The target is an HPt domain-containing protein from an unclassified Aureimonas.

Target sequence: MPRSSSLRIEPIFAPDIPAVASRERPVDLVHLSHQTMGDAALEREVLGLLGRQLNAVSGRLDGAELDERHRVAHALKGACLNVGAFRLARAAEALESHPASIEALRGFETEMRTTALFVADLLRG

Starting minibinder sequence: MSEVERALERYKRDGYAETWEELQRMVRKVGPAEFLRAADEFAERYDLPGVAGALLSALVRRVRRAQ

Predicted complex (target, then binder):
Amino acid sequence: MPRSSSLRIEPIFAPDIPAVASRERPVDLVHLSHQTMGDAALEREVLGLLGRQLNAVSGRLDGAELDERHRVAHALKGACLNVGAFRLARAAEALESHPASIEALRGFETEMRTTALFVADLLRG
Amino acid sequence: MSEVERALERYKRDGYAETWEELQRMVRKVGPAEFLRAADEFAERYDLPGVAGALLSALVRRVRRAQ
Repeated sequence: MPRSSSLRIEPIFAPDIPAVASRERPVDLVHLSHQTMGDAALEREVLGLLGRQLNAVSGRLDGAELDERHRVAHALKGACLNVGAFRLARAAEALESHPASIEALRGFETEMRTTALFVADLLRG
Repeated sequence: MSEVERALERYKRDGYAETWEELQRMVRKVGPAEFLRAADEFAERYDLPGVAGALLSALVRRVRRAQ
């Protein structure tokens, strides 16, 4: 029985607009695999780096000046877009655009916490 | 400043997915040898930390092994 083209019912890669389920997670793992060129060790390395960056920021934005909030949001947006943390990237963009907004700050902190827990859970497994 | 040097400077400044994808396209555009020369010179001048640095280092290693 041939195993050629019929085994490709599922796409080898996610479409440019990721599947809804992968975008609903704190990290889109299909996107991450693409950005890390399929290198599993690199995937774990960049996830660890993101997790450490989130931990270093945790709890520090409430008292921060608006310029610091903007800089932190900008830097995290970049890392998140690379890794595939798209929920957190959207929250980072909102805070970057509106650093004085309490709603943007609380949304950003919520997504940071969620993403950090997801990353820690991935790295334990 | 060469085109690949400018792409590396943009990547250092922004670290966004778009600039990362631009760097990957640059390998094909200028060829591996020119890319590696520029990346090695860039690494002599700058230390790029975090996710952005890890991705660039991995790309350099991949390009070098393919030669």

All structures and effects on binding here are a prediction model's informed guesses, not measurements.

## Mutant 1: Y16D

Taken alone, the Y16D mutant is predicted to bind far less tightly than the starting design, our first template. The binder's Y16 sits in the loop before helix 2 and rests against target K77 and G78. Aspartate offers a short, charged group in place of that broad ring, and the mutant yields no reliable pose. This template presumably depends on the ring's packing.

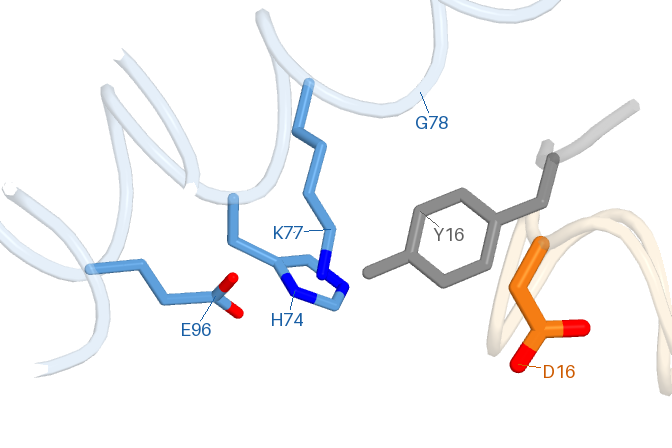
Y16D laid onto the earlier pose near target H74, K77 and G78, with the old side chain gray, the new one orange and target residues blue. Dashes in these pictures mark polar contacts in a single prediction; the text follows the consensus of the predictions, so the two can differ.

## Mutant 2: A17Q

A17Q is a probable impairment. A17, in binder helix 2, hydrogen-bonds through the backbone to target N82. Glutamine only brushes H31, L81, N82 and F86, and the binder's Y16 comes off target K77. The longer side chain seems to unsettle the neighbouring loop.

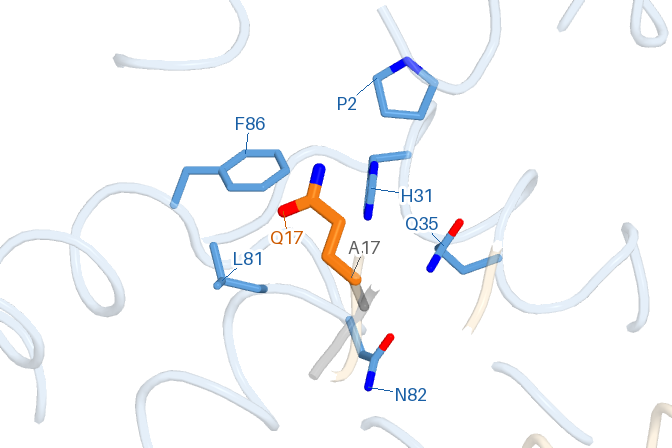
A17Q with target H31, L81, N82 and F86.

## Mutant 3: A54V and A58M

With A54V and A58M introduced, predicted affinity falls sharply. Both sit in binder helix 4, where A54 grazes target L42, E45, V46 and L49, and A58 packs against L42. No dependable pose emerges. The added bulk may hold the helix off the target, but we cannot say which replacement is responsible.

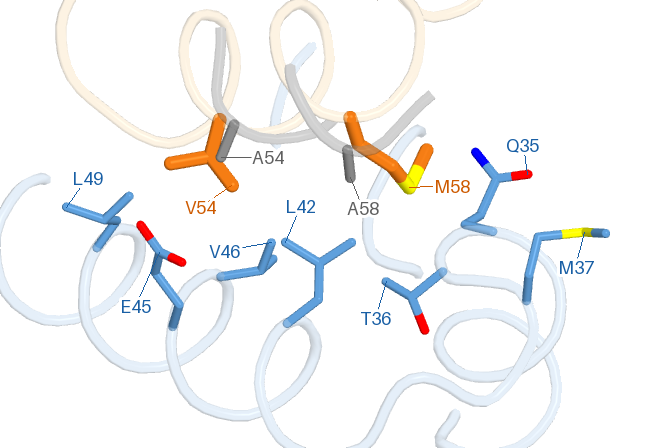
A54V and A58M with target L42, E45, V46 and L49.

## Mutant 4: A17F and A54N

The mutant combining A17F and A54N is expected to bind much more weakly than the template. In helix 4, N54 now packs against target L49, but in helix 2, F17 keeps only a glancing contact with N82 in place of the backbone hydrogen bond. The binder shifts and its Y16 leaves target K77. The damage near position 17 resembles that with glutamine, though either replacement could contribute.

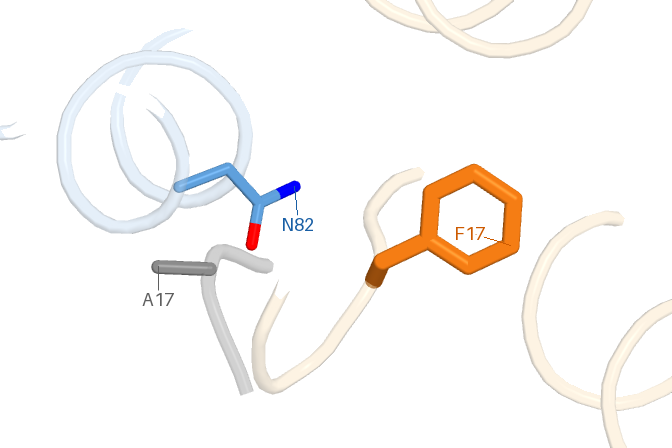
A17F by target N82, with the old binder laid onto the new pose.

## Mutant 5: G50L

For G50L, a severe impairment is probable. G50 lies in the binder loop leading into helix 4, just within reach of target L49. Leucine might seem a natural partner for it, yet the model cannot place the mutant with confidence. The turn may need glycine's backbone freedom, or simply lack room.

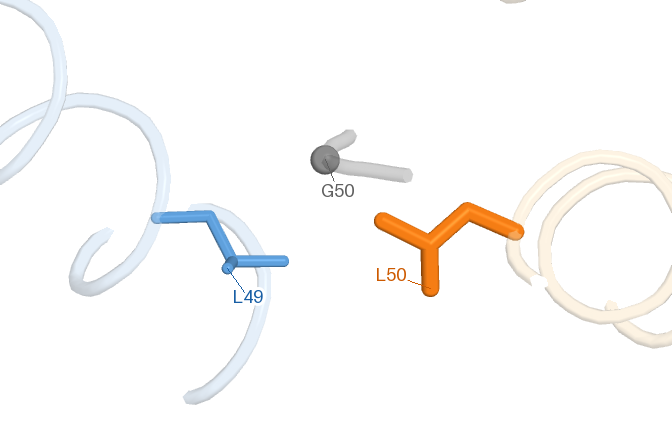
G50L laid onto the earlier pose beside target L49.

## Mutant 6: L55I

With L55I in place, computed affinity drops steeply. From binder helix 4, L55 reaches target T36, V46 and N82, whereas isoleucine keeps only V46. The pose shifts, and although binder R62 gains a salt bridge to target D39, A17 loses its bond to N82. Isoleucine is just as hydrophobic but branches closer to the backbone, so shape probably matters here.

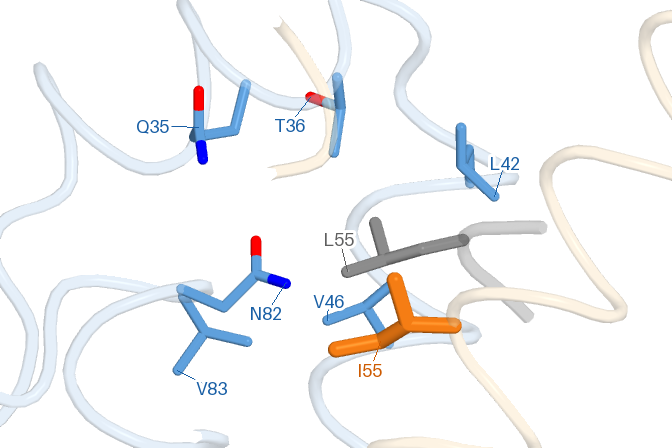
L55I with target T36, V46 and N82.

## Mutant 7: A58V and R62D

Together, A58V and R62D are predicted to leave binding far weaker than the template's. Along binder helix 4, A58 meets target L42, while R62 lies against M37 and hydrogen-bonds to its backbone. The mutant has no convincing pose. Valine could crowd the helix, and aspartate has neither arginine's reach nor its hydrogen-bond donors, but these effects cannot be separated.

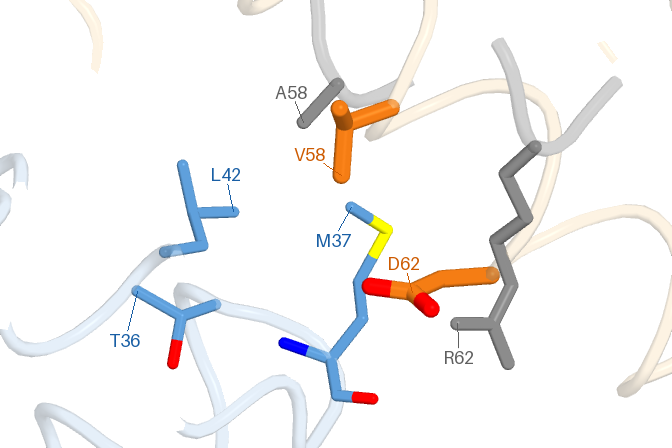
A58V and R62D laid onto the earlier pose near target T36, M37 and L42.

## Mutant 8: L55F

L55F is a predicted impairment. The ring keeps leucine's partners at this helix 4 position, target T36, V46 and N82, and adds Q35. The cost appears elsewhere: binder G15 and A17 lose their backbone bonds to N82, and Y16 loses K77. I suspect the larger side chain fits only by displacing that loop.

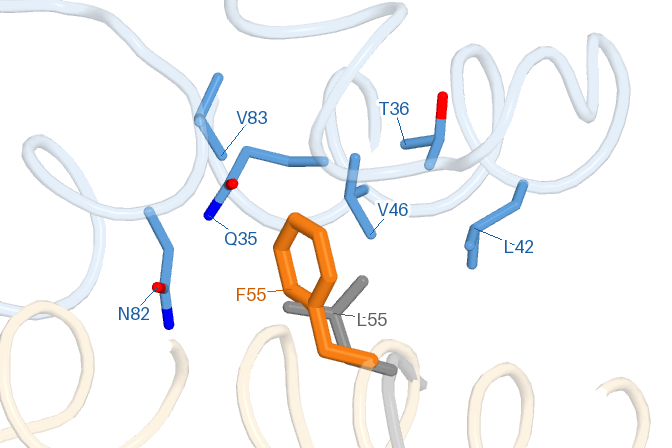
L55F with target Q35, T36, V46 and N82.

## Mutant 9: R62A

With R62A introduced, modelled affinity falls a long way. Alanine, late in helix 4, makes no lasting contact with the target, and the binder shifts. Arginine supplies both an aliphatic stem to lie against target M37 and a polar tip to bond to its backbone, so it likely anchors this end of the helix.

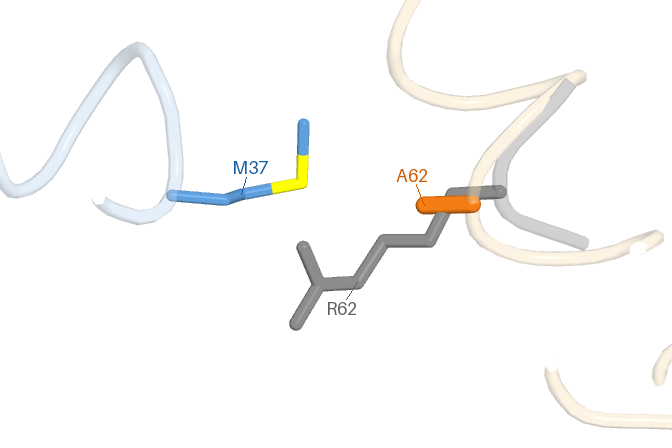
R62A beside target M37.

## Mutant 10: A58G

Taken alone, the A58G mutant is predicted to bind more tightly than the template. Glycine gives up alanine's packing against target L42 and only skims L42 and M37, but the neighbouring binder L59 now settles onto M37. Glycine usually costs helix stability, but here losing the methyl may let helix 4 seat differently. This mutant becomes the template.

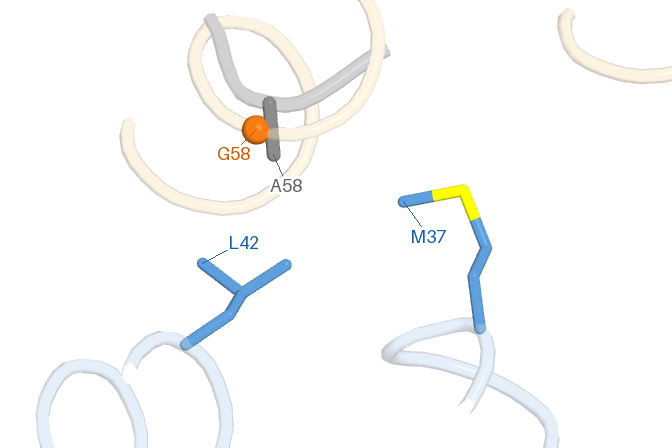
A58G with target M37 and L42.

## Mutant 11: Y16D

Y16D on the A58G template is a probable large impairment. The loop tyrosine now packs against target H74, K77 and G78 and also hydrogen-bonds to H74. Aspartate loses all of this and merely grazes N82, apparently with nothing to compensate.

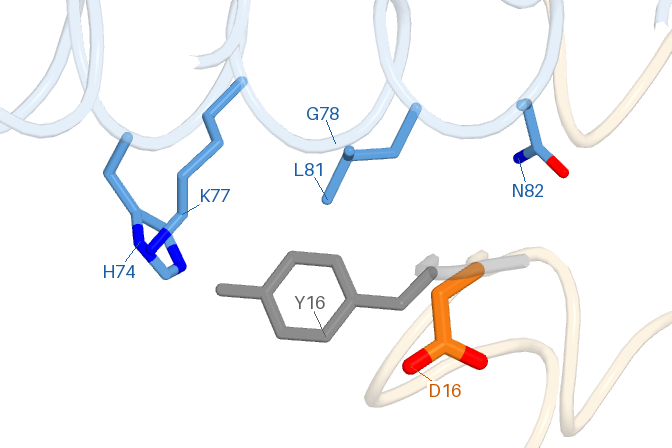
Y16D with target H74, K77, G78 and N82.

## Mutant 12: Q24H

With Q24H introduced, predicted affinity declines. Q24, in binder helix 2, lightly touches target Q35 and M37. Histidine packs properly against M37, but binder Y16 loses its packing on target H74 and K77. In this template, the local gain seems to come at the loop's expense.

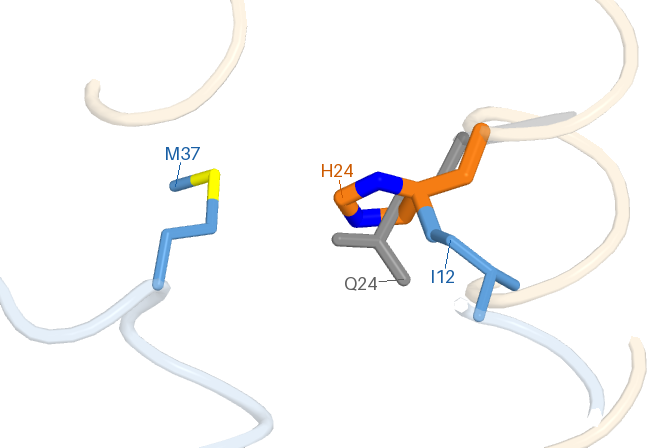
Q24H near target M37, with the old binder laid onto the new pose.

## Mutant 13: M1P and Y16D

The mutant carrying M1P and Y16D is predicted to bind more tightly than the template. Neither methionine nor proline at the binder's N-terminus has a steady target contact. In the loop, D16 packs against target G78 and L81, and the surroundings rearrange. Binder R13, through the backbone, and D14 now hydrogen-bond to target H74, while W20 packs against N82. In exchange, G15, A17 and L55 give up their hold on N82.

Since Y16D alone fares badly on the same template, the gain appears to need M1P, although the contacts do not explain why and proline is never tested alone. Both replacements enter the template.

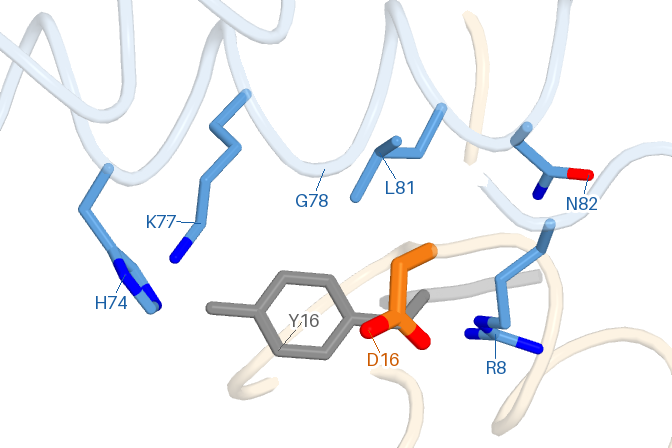
Y16D with target H74, G78, L81 and N82.

## Mutant 14: Q24S

Q24S is a probable setback. Glutamine in helix 2 just reaches target M37, while the shorter serine has no steady contact. Binder L55 regains target N82, but R13 and D14 lose their bonds to H74. Those new bonds seem sensitive to changes some way off.

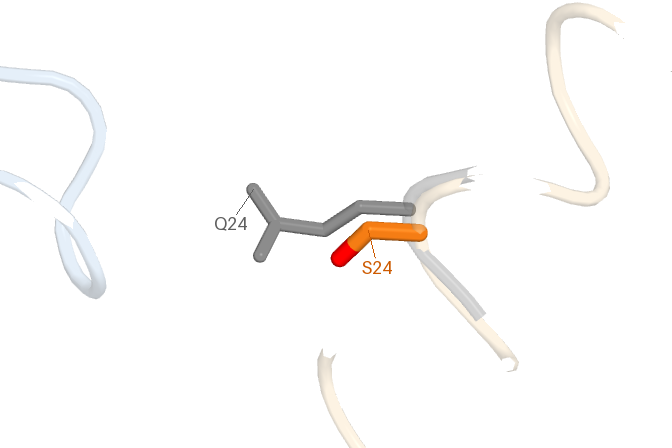
Q24S, with the old binder laid onto the new pose and no target residue close enough to draw.

## Mutant 15: Y11R and L55F

With Y11R and L55F introduced, expected affinity falls heavily. In helix 1, arginine loses tyrosine's faint contact with target N82. In helix 4, F55 adds Q35 and N82 to T36 and V46, and binder R61 gains a salt bridge to target E45. However, R13 and D14 release H74, and D16 leaves G78. This echoes the loop disruption with L55F alone, though Y11R may share the blame.

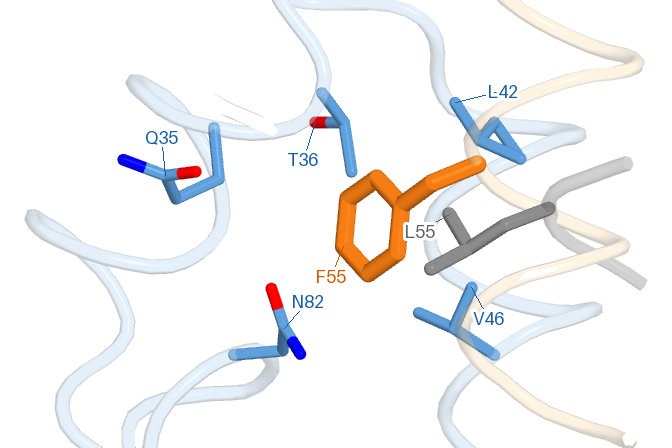
L55F with target Q35, T36, V46 and N82.

## Mutant 16: E21S and Q24Y

The mutant pairing E21S and Q24Y is expected to bind far less tightly than the template. Both are in helix 2, where serine drops glutamate's slight contact with target Q35 and tyrosine packs against M37. Binder L55 picks up target N82, but R13 and D14 again lose H74. Whichever replacement causes this, a ring on M37 does not appear to make up for it.

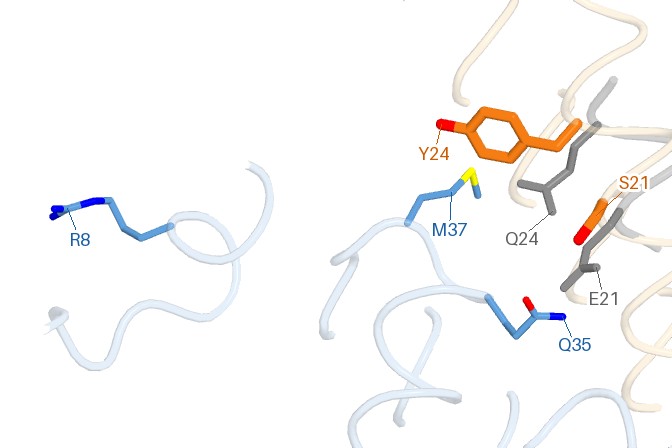
Q24Y and E21S with target Q35 and M37.

## Mutant 17: G15Q

G15Q is a likely impairment. This loop glycine lies close to target G78, A79 and N82, and glutamine only brushes G78 and N82. Its binder neighbours suffer, with R13 and D14 losing H74 and D16 losing G78, despite a salt bridge from R61 to target E45. The loop probably needs glycine's small size or flexibility to lie this close.

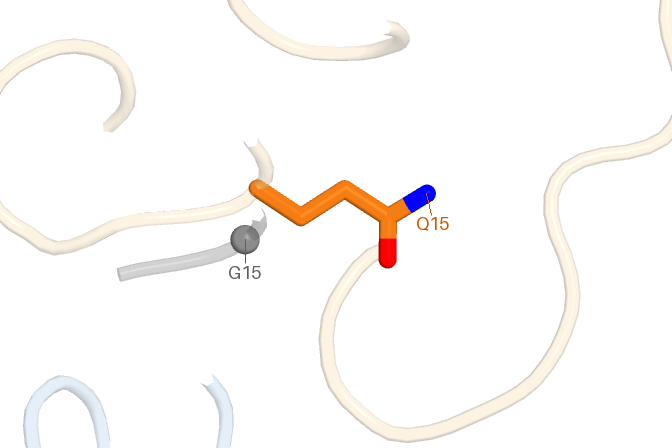
G15Q, with no target residue close enough to draw.

## Mutant 18: Q24H

With Q24H introduced into the template bearing M1P and Y16D, predicted affinity rises. Histidine again turns a slight touch from helix 2 into packing against target M37. This time the bonds to H74 survive, and the only loss is binder V51's packing on target V83. The rearranged loop may tolerate histidine in a way the tyrosine loop does not. Q24H is carried forward.

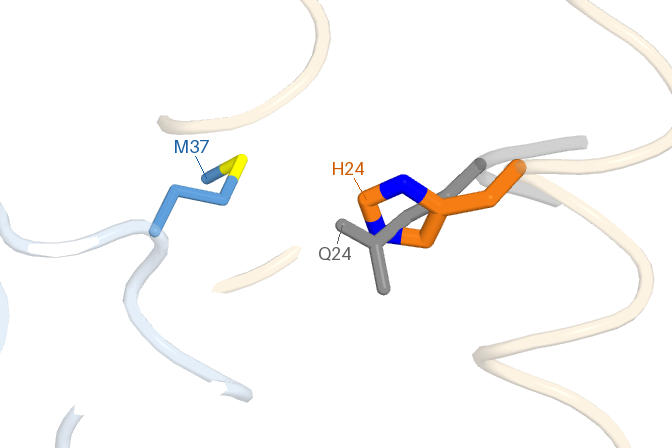
Q24H beside target M37.

## Mutant 19: G58A

Taken alone, the G58A reversion is predicted to bind about as tightly as the template. Alanine in helix 4 packs against target L42 again, binder L55 also reaches L42, and V51 recovers V83, while A54 loses E45. These changes seem to cancel, so glycine's earlier advantage probably depends on context. The template keeps G58.

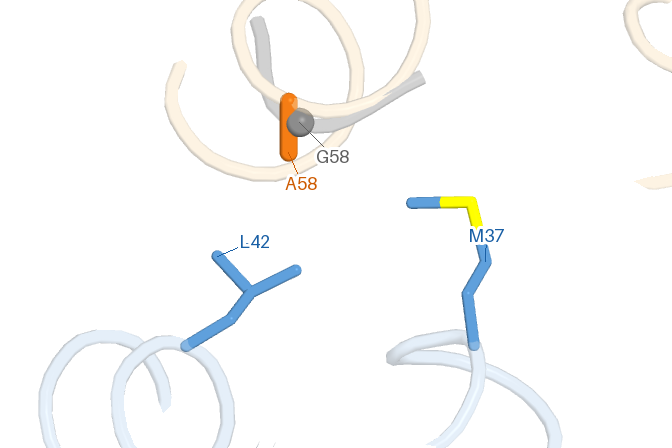
G58A with target M37 and L42.

## The final design

The best design is mutant 18, which carries M1P, Y16D, Q24H and A58G. It has a confidently modelled interface and is predicted to bind far better than the start.

Final sequence: PSEVERALERYKRDGDAETWEELHRMVRKVGPAEFLRAADEFAERYDLPGVAGALLSGLVRRVRRAQ

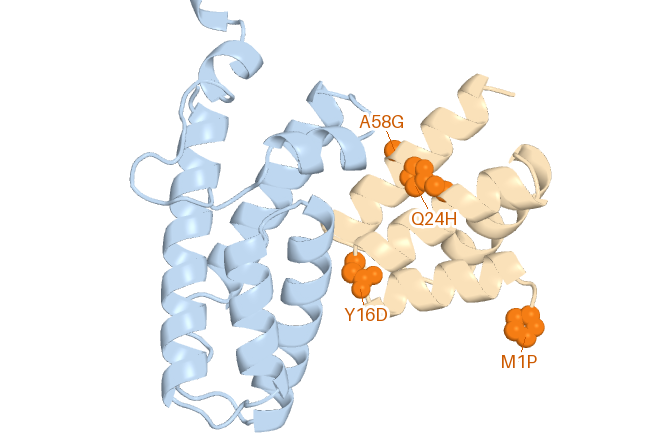
The final complex, with the target pale blue, the binder pale orange and side chains that differ from the start as orange spheres.

## What this target wants

The predictions favor a close, hydrophobic fit along binder helix 4. V51 packs against target V46, L49, L50 and A79, A54 against E45, and L55 against T36 and V46. Leucine is preferred at 55 over isoleucine or phenylalanine. Position 58 does well with glycine or alanine, and mutants enlarging 54 or 58 beyond alanine all fare badly, though always with a second replacement.

Around target M37, they favor packing from binder H24, L59 and R62, with the arginine also bonding to M37's backbone and W20 to that of Q35. Histidine at 24 helps only in the later template.

Across the site, the binder needs a hold on the target's H74 to N82 stretch. Y16 provides one at first. In the final design, R13 and D14 bond to H74, D16 packs against G78 and L81, and W20 against N82, an arrangement seen only when M1P accompanies Y16D.

The predictions argue against replacing G15 or G50 with large side chains, enlarging A17, shortening R62, or accepting an extra contact or salt bridge that loosens the hold of the loop around position 16.